A lysine juts from a helix beside a patch of greasy side chains, offering a binder both a charged tip and a long hydrocarbon stem. It belongs to the target, a TusA family sulfurtransferase from Ignisphaera aggregans.

Target sequence: MPLVLDLTGENVTCVEHPIVKVVKTLNEIQESEVVVIVSKDDIPSVKILEMIAEKMKFRITEVSEDNNVIKAKLVRETSK

Starting antibody Fv: VH: QVQLVQSGAEVKKPGASVKVSCKASGYISPSSLIHWVRQAPGQGLEWMGETLAAPGLATYNEKFKGKATMTRDTSTSTAYMELSSLRSEDTAVYYCTIDDGKEYYLRYWGQGTLVTVSS VL: DIVMTQTPLSLSVTPGQPASISCRSSQSLLFLNSDNYLEWYLQKPGQSPKLLIYKASNRFSGVPDRFSGSGSGTGFTLKISRVEAEDVGVYYCFQNVKAPNTFGGGTKLEIK

Backbone model:
Amino acid sequence: MPLVLDLTGENVTCVEHPIVKVVKTLNEIQESEVVVIVSKDDIPSVKILEMIAEKMKFRITEVSEDNNVIKAKLVRETSK
Amino acid sequence: QVQLVQSGAEVKKPGASVKVSCKASGYISPSSLIHWVRQAPGQGLEWMGETLAAPGLATYNEKFKGKATMTRDTSTSTAYMELSSLRSEDTAVYYCTIDDGKEYYLRYWGQGTLVTVSS
Amino acid sequence: DIVMTQTPLSLSVTPGQPASISCRSSQSLLFLNSDNYLEWYLQKPGQSPKLLIYKASNRFSGVPDRFSGSGSGTGFTLKISRVEAEDVGVYYCFQNVKAPNTFGGGTKLEIK
């Protein structure tokens, strides 16, 4: 089962902004793949997820979005 | 509305460093990026890099890695860019600018900070 | 790096006449088959740059309708239907699709 980071609805706390949670999670995990699910109220564009992924040495391989939510599959880059 | 006020002009000798500040008034979305752009005298605009509110997340134009260090202090709504090992070719106006956090165009611009490096 | 090539380097235009500025990118600026992340900025003498057009063709709020942007992929155009005295300055295209983000070399607009 791929790792899923769902930052929508009741899965989100008021302590950290979802952007910070994404960055922390990508820094902490050992998995090579993660599916990130975020609200457009918090992260309004795939553009910002792409920037975060690039910095954290992940790339977006799949993305879907509707009016409220972005769902993206991030895959760890294999080379240094 | 957001206003960006940058620190004043600096005159430095080669080998020194400088830290330019950019203070924002008004609300800045956590999803907004703060960008730094330089303009050498008589030249065009050059993108140097960007930072996000998340700690330690900055993306640098490779040309400026090791030269520039970009940080944010969210408690004071201030961004900083430090330039190290200054050389005469670092003489330029340095702008901070912030995107709108939604369409990601550069919405708000500071007034620019002239850094002059001369012996 | 995506290279942005602007032409012409300068324009001298009689007030009331049209002007056209071209910007070509070395790679497509289309982000995930959605929008072209191409922006146009004007830097008036002694001022910071100001946004005119975003996502290739969207006029920023308050920008006069004599300004229009068009294009897709690798080729983009900024048009001014009737140049006015306040339009003088240097125009830059800018790509925001892939880091490092890059500006075009600029086009200086002057009144004849």
């Amino acid at each position: 089962m791929p790792l899923v980071l769902d930052l929508t609805g009741e899965n989100v706390t008021c302590v950290e902004h979802p952007i910070v949670k994404v960055v922390k999670t990508l820094n902490e995990i050992q998995e090579s793949e993660v599916v990130v699910i975020v609200s457009k109220d918090d992260i309004p564009s795939v553009k910002i997820l792409e920037m975060i992924a690039e910095k954290m040495k992940f790339r977006i391989t799949e993305v879907s979005e509707d009016n409220n939510v972005i769902k993206a599959k991030l895959v760890r880059e294999t080379s240094k | 509305q957001v206003q960006l006020v940058q620190s004043g002009a600096e005159v430095k000798k080669p080998g020194a460093s400088v830290k330019v500040s950019c203070k924002a008034s008004g609300y800045i979305s956590p999803s907004s990026l703060i960008h730094w752009v330089r303009q050498a005298p008589g030249q065009g605009l050059e993108w140097m890099g960007e930072t996000l509110a998340a700690p330690g997340l900055a993306t640098y134009n490779e040309k400026f890695k090791g030269k520039a260090t970009m940080t944010r202090d969210t408690s004071t709504s201030t961004a900083y860019m430090e330039l190290s090992s200054l050389r005469s070719e670092d003489t330029a106006v340095y702008y901070c600018t912030i995107d709108d956090g939604k369409e990601y165009y550069l919405r708000y611009w500071g007034q620019g900070t002239l850094v002059t490096v001369s012996s | 790096d995506i290279v942005m090539t602007q032409t012409p380097l300068s324009l001298s235009v009689t007030p009331g006449q049209p002007a056209s500025i071209s910007c070509r990118s070395s790679q497509s600026l289309l982000f995930l088959n959605s929008d072209n992340y191409l922006e146009w900025y004007l830097q008036k003498p002694g001022q910071s740059p100001k946004l005119l057009i975003y996502k290739a063709s969207n006029r920023f709020s308050g920008v006069p309708d004599r300004f229009s942007g068009s294009g897709s992929g690798t080729g983009f155009t900024l048009k001014i239907s009737r140049v006015e005295a306040e339009d003088v300055g240097v125009y830059y295209c800018f790509q925001n699709v892939k880091a490092p983000n890059t500006f075009g070399g600029g086009t200086k607009l002057e009144i004849k």

Numbering runs sequentially along each chain; antibody residues carry VH or VL, and unprefixed residues are the target's. Every structure and effect on binding here came from computation, with no experiment behind it.

That lysine, Lys47, began against VH Tyr104 and VL Phe31, Tyr37 and Asn96. Each mutant was built on the best design so far, the incumbent.

Changing VH Leu52 to Glu and VL Phe31 to Val gave a mutant expected to be a far weaker binder. The leucine had nestled against Ile19, Ile48 and Ile52, and the phenylalanine against Val46, Lys47 and Glu50. No reliable pose emerged; burying a charge and removing a ring could each have been costly.

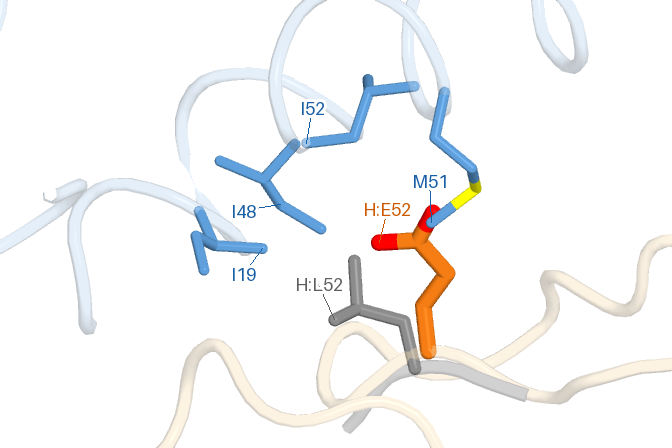
VH Leu52 to Glu, overlaid on the earlier pose near Ile19, Ile48 and Ile52, with the old side chain gray, the new orange and the target blue. Each close-up shows one of several predicted models, with close polar atoms joined by dashes; a bond that most other predictions lack is treated as absent in the text.

VH Ser31 to Phe with VH Leu57 to Val was far inferior by the score. The serine had grazed Ile19, Asp42, Pro44 and Ile48, perhaps leaving little room for a ring, while the leucine had rested on Lys55. This mutant could not be placed with confidence.

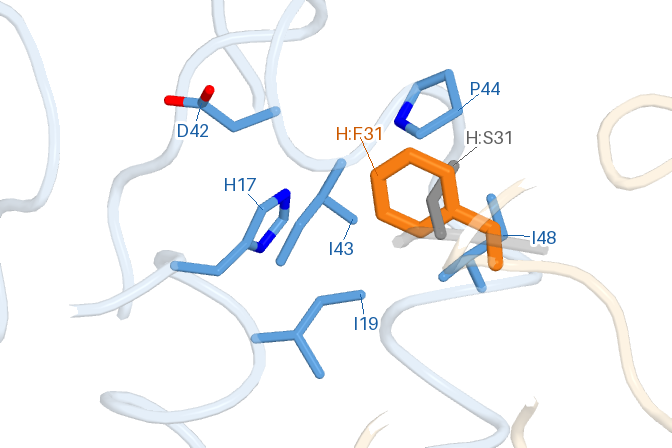
VH Ser31 to Phe beside Ile19, Asp42, Pro44 and Ile48.

With VL Val97 to Arg and VL Ala99 to Thr, the design was expected to be a stronger binder and became the incumbent. Both old residues had made only glancing contact. The arginine formed a salt bridge with Glu50 and a backbone hydrogen bond to Lys47, despite their like charges. The threonine packed and hydrogen-bonded against Glu54, a natural partner for a hydroxyl.

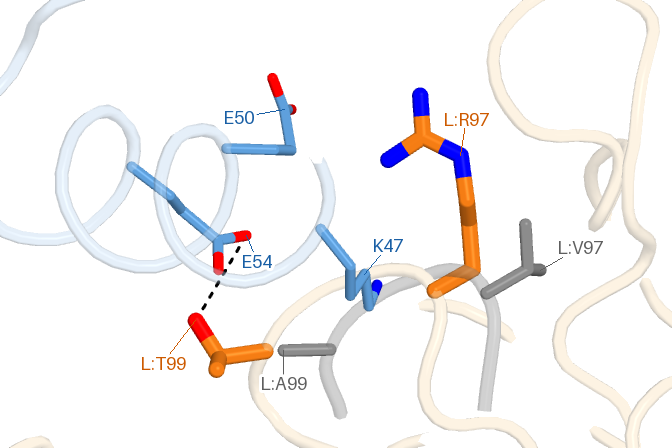
VL Val97 to Arg and Ala99 to Thr with Lys47, Glu50 and Glu54.

VH Gly101 to Ser plus VL Tyr37 to Asn proved inferior by the score. Position 101 stayed marginal near Pro44, and the asparagine still met Lys47, though presumably with less surface than a ring. Nearby, VH Tyr104 lost Ile48.

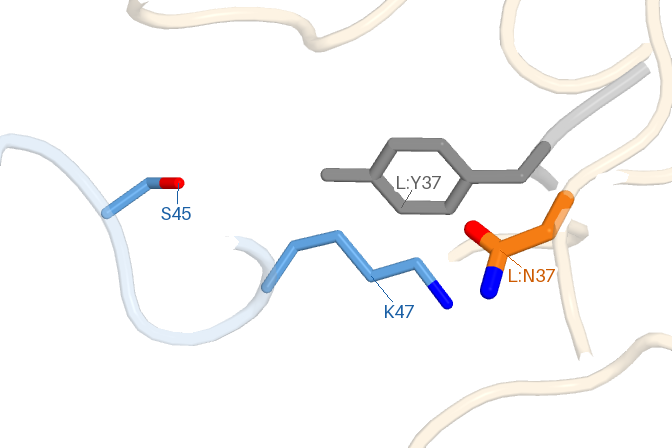
VL Tyr37 to Asn near Ser45 and Lys47.

The mutant combining VH Pro30 to Lys, VH Pro55 to Arg and VL Phe31 to Trp was expected to be a much weaker binder. VH Pro30 had leaned on His17, while VH Pro55 had no steady partner. Without a trustworthy pose, looser loops or an oversized ring against Lys47 remained guesses.

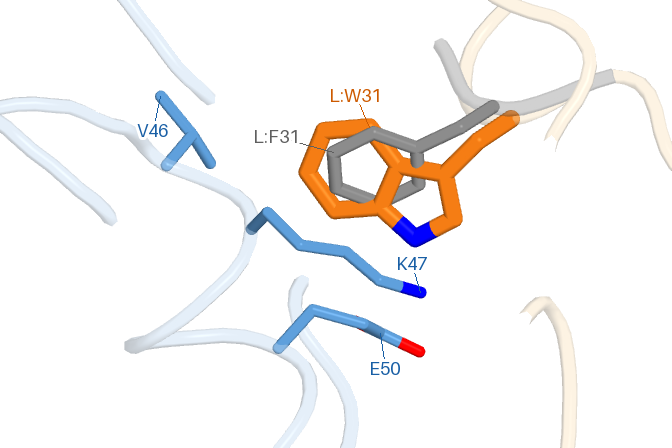
VL Phe31 to Trp, overlaid on the earlier pose beside Val46, Lys47 and Glu50.

VH Ala54 to Ile, VH Tyr104 to Asp and VL Asn96 to Phe together were inferior by the score. The isoleucine reached His17 and Ile19, and the phenylalanine added packing on Lys47. But the aspartate traded the tyrosine's contacts with Lys47, Ile48 and Met51 for a hydrogen bond to Ser45. The pose shifted, breaking the salt bridge from VH Glu50 to Lys55.

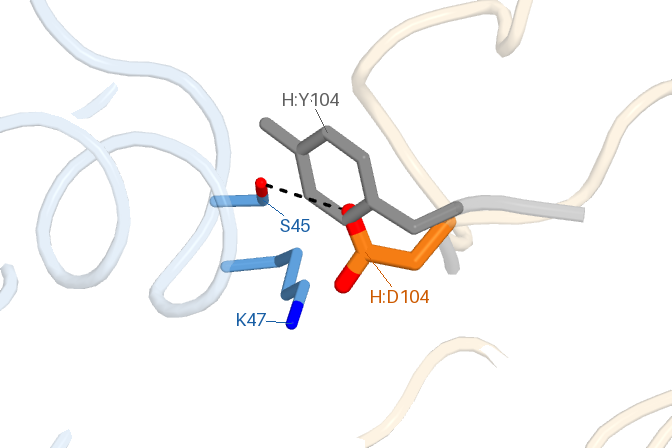
VH Tyr104 to Asp near Ser45 and Lys47, with the old binder overlaid on the new pose.

VH Ala54 to Ile returned alongside VH Ala58 to Thr and VL Arg97 to Val, and this mutant, superior by the score, took over as incumbent. The isoleucine only brushed Ile19 and Val20, the threonine found no steady partner, and VH Ser31 settled onto Pro44. The contacts explained little, but the arginine's salt bridge was evidently dispensable, perhaps offset by repulsion from Lys47.

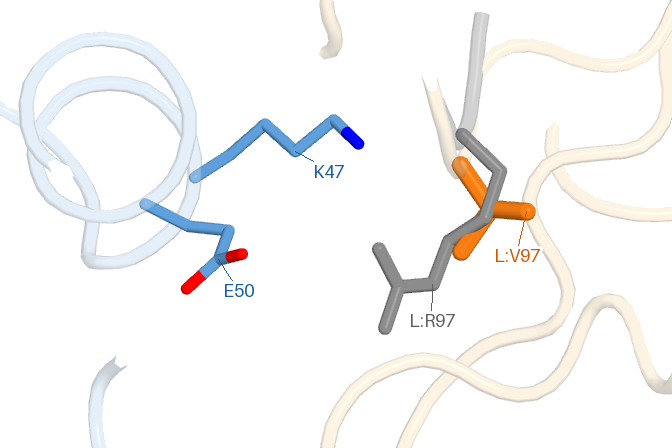
VL Arg97 to Val beside Lys47 and Glu50.

A far weaker binder was expected from VH Ser31 to Lys with VH Tyr104 to Arg. The lysine kept Pro44 and hydrogen-bonded to the backbone of Asp41 and Asp42. The arginine paired with Glu50, but abandoned Ile48 and Met51 and brought positive charge near Lys47. The pose moved, and the new polar bonds apparently could not repay the lost packing and broken Lys55 salt bridge.

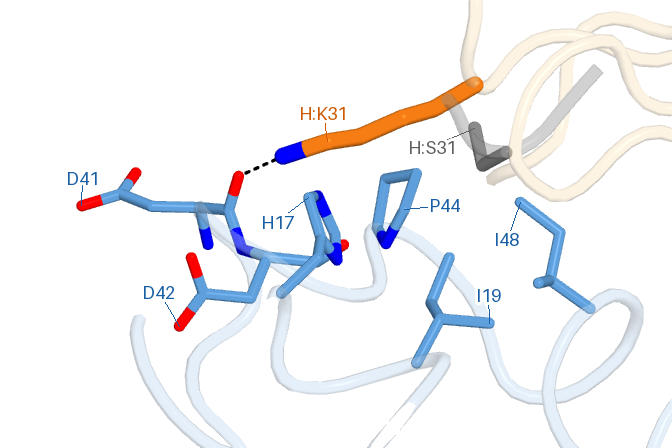
VH Ser31 to Lys near Asp41, Asp42 and Pro44.

Pairing VH Ser31 to Glu with VL Leu32 to Gln was inferior by the score. The glutamate left Pro44 for Ile48, an unpromising neighbor for a charge. The glutamine, like the leucine before it, only skimmed the area around Val46 and Val63.

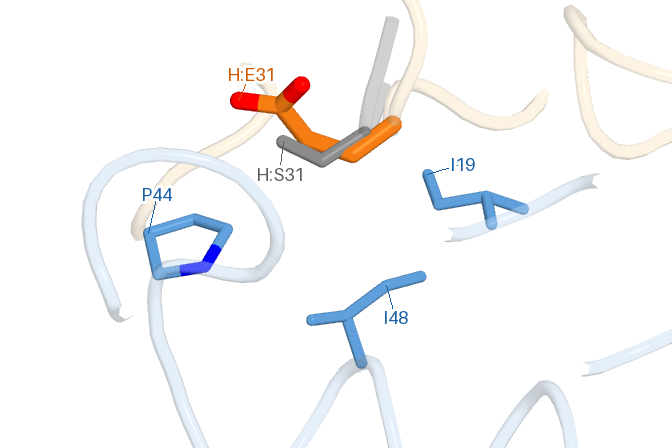
VH Ser31 to Glu with Ile19, Pro44 and Ile48.

VH Leu33 to Val and VL Thr99 to His made for an expected weaker binder. The valine still reached Met51. The histidine kept a hydrogen bond to Glu54 but lacked the threonine's packing and backbone bond. Lys55 gained a backbone bond to VH Thr58 while losing its links to VH Thr59 and the VH Glu50 charge, probably a poor exchange.

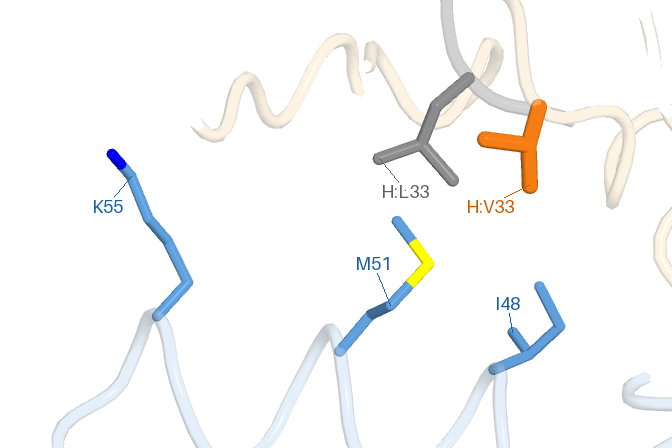
VH Leu33 to Val near Ile48, Met51 and Lys55.

VL Leu32 to Val with VL Lys98 to Arg was about level by the score, so the incumbent stayed. The valine packed better, on Ile60 and Val63, while the arginine went from grazing Glu54 to lying against the like-charged Arg59. With VH Leu52 also losing Ile52, gains and losses may have canceled.

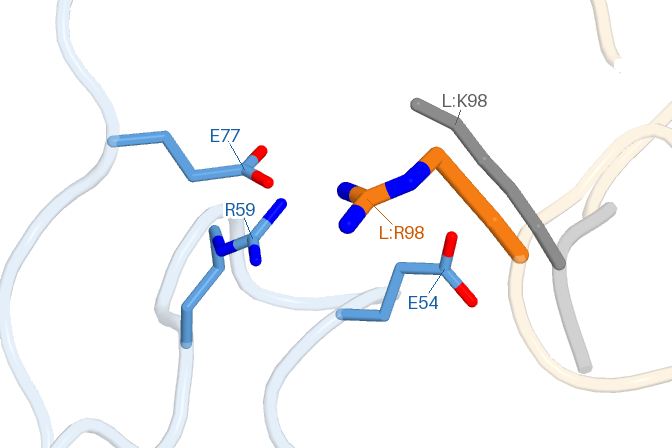
VL Lys98 to Arg near Glu54 and Arg59.

Changing VH Pro30 to Phe, Leu52 to Asn and Thr59 to Val was far inferior by the score. The phenylalanine added Ile19 to the proline's His17 contact. However, the asparagine let go of Ile19 and Ile52, and the valine, lacking a hydroxyl, lost the hydrogen bond to Lys55. The Lys55 salt bridge also vanished.

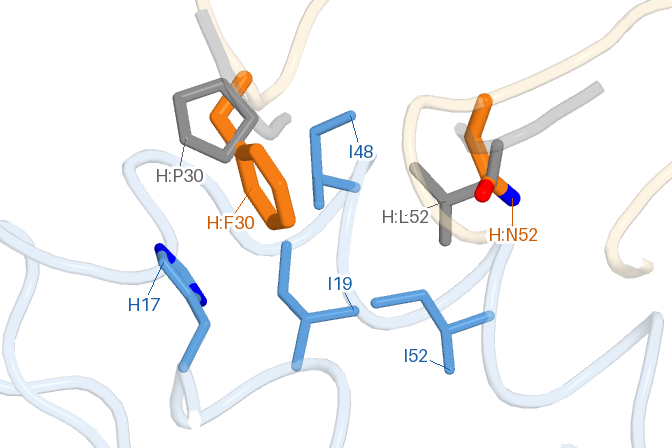
VH Pro30 to Phe and Leu52 to Asn with His17, Ile19 and Ile52.

VH Pro55 to Lys and VL Lys98 to His yielded an expected far stronger binder, the new incumbent. Where the proline had by now touched Val23, the lysine covered Val20 too, probably with its hydrocarbon stem, and VH Ile54 closed onto Ile19. The histidine had no steady contact. Packing on Ile48 and Met51 thinned, so the contacts only partly explained so large a gain.

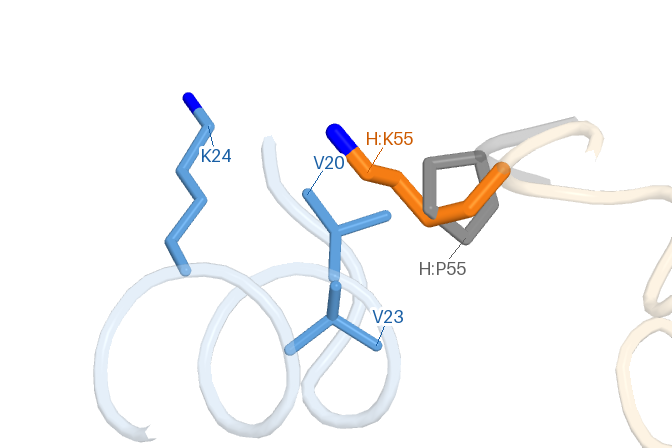
VH Pro55 to Lys beside Val20, Val23 and Lys24.

By the score, VH Lys55 to Val, VH Tyr104 to Asp and VL Phe31 to Asp made a far inferior mutant. The valine kept Val20 and Val23 and added Ile19, making the aspartates likelier culprits. Both gave up a ring's packing on Lys47, the VH one bonding to Ser45 and the VL one landing near the like-charged Glu65. The pose shifted, and VH Glu50 switched from Lys55 to Lys47.

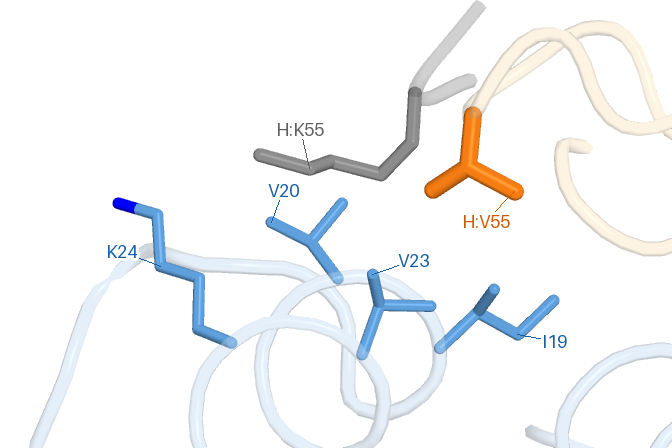
VH Lys55 to Val with Ile19, Val20 and Val23.

VH Asp99 to Ile with VL Leu32 to Tyr was expected to be a weaker binder. Position 99 still scarcely reached Ile48. The tyrosine kept the leucine's Ile60 contact and added hydrogen bonds to Glu50 and the Ile60 backbone. Elsewhere, VH Ser31 lost Pro44 and VH Lys55 lost Val20, but the contacts gave no clear cause.

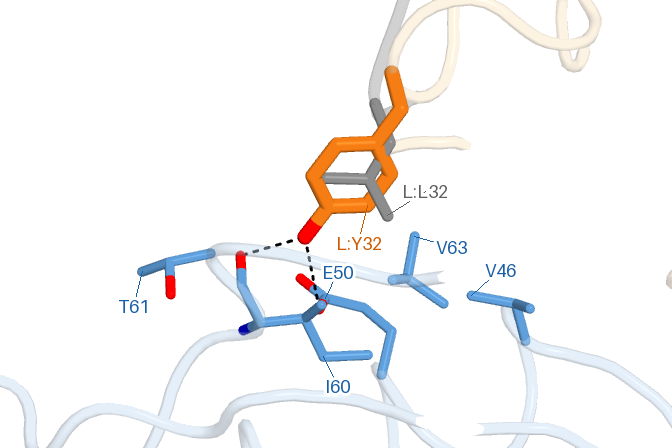
VL Leu32 to Tyr near Glu50 and Ile60.

The best design, far superior to the start by the score, carried VH Ile54, Lys55 and Thr58 with VL His98 and Thr99: VH: QVQLVQSGAEVKKPGASVKVSCKASGYISPSSLIHWVRQAPGQGLEWMGETLAIKGLTTYNEKFKGKATMTRDTSTSTAYMELSSLRSEDTAVYYCTIDDGKEYYLRYWGQGTLVTVSS VL: DIVMTQTPLSLSVTPGQPASISCRSSQSLLFLNSDNYLEWYLQKPGQSPKLLIYKASNRFSGVPDRFSGSGSGTGFTLKISRVEAEDVGVYYCFQNVHTPNTFGGGTKLEIK

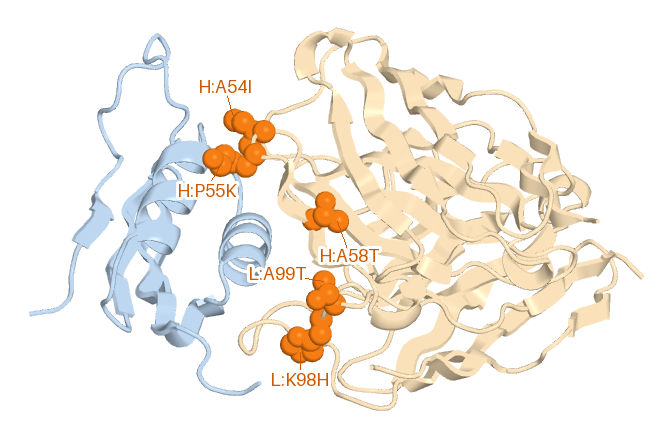
The final complex, target pale blue and binder pale orange, with changed side chains as orange spheres.

The predictions favored aromatic rings around Lys47, at VH 104 and VL 31 and 37. They favored hydrocarbon against Ile19, Val20, Val23 and Ile52, supplied by VH Leu52, Ile54, Leu57 and the stem of VH Lys55. Polar groups belonged at Glu54 and Lys55, met by threonines at VL 99 and VH 59 and by VH Glu50. A small serine suited VH 31, beside Pro44.

Changes always came in groups, so these preferences are inferences. The predictions argued against polar residues at VH 52, bulk or charge at VH 31, and giving up a ring at Lys47 for a new hydrogen bond or salt bridge.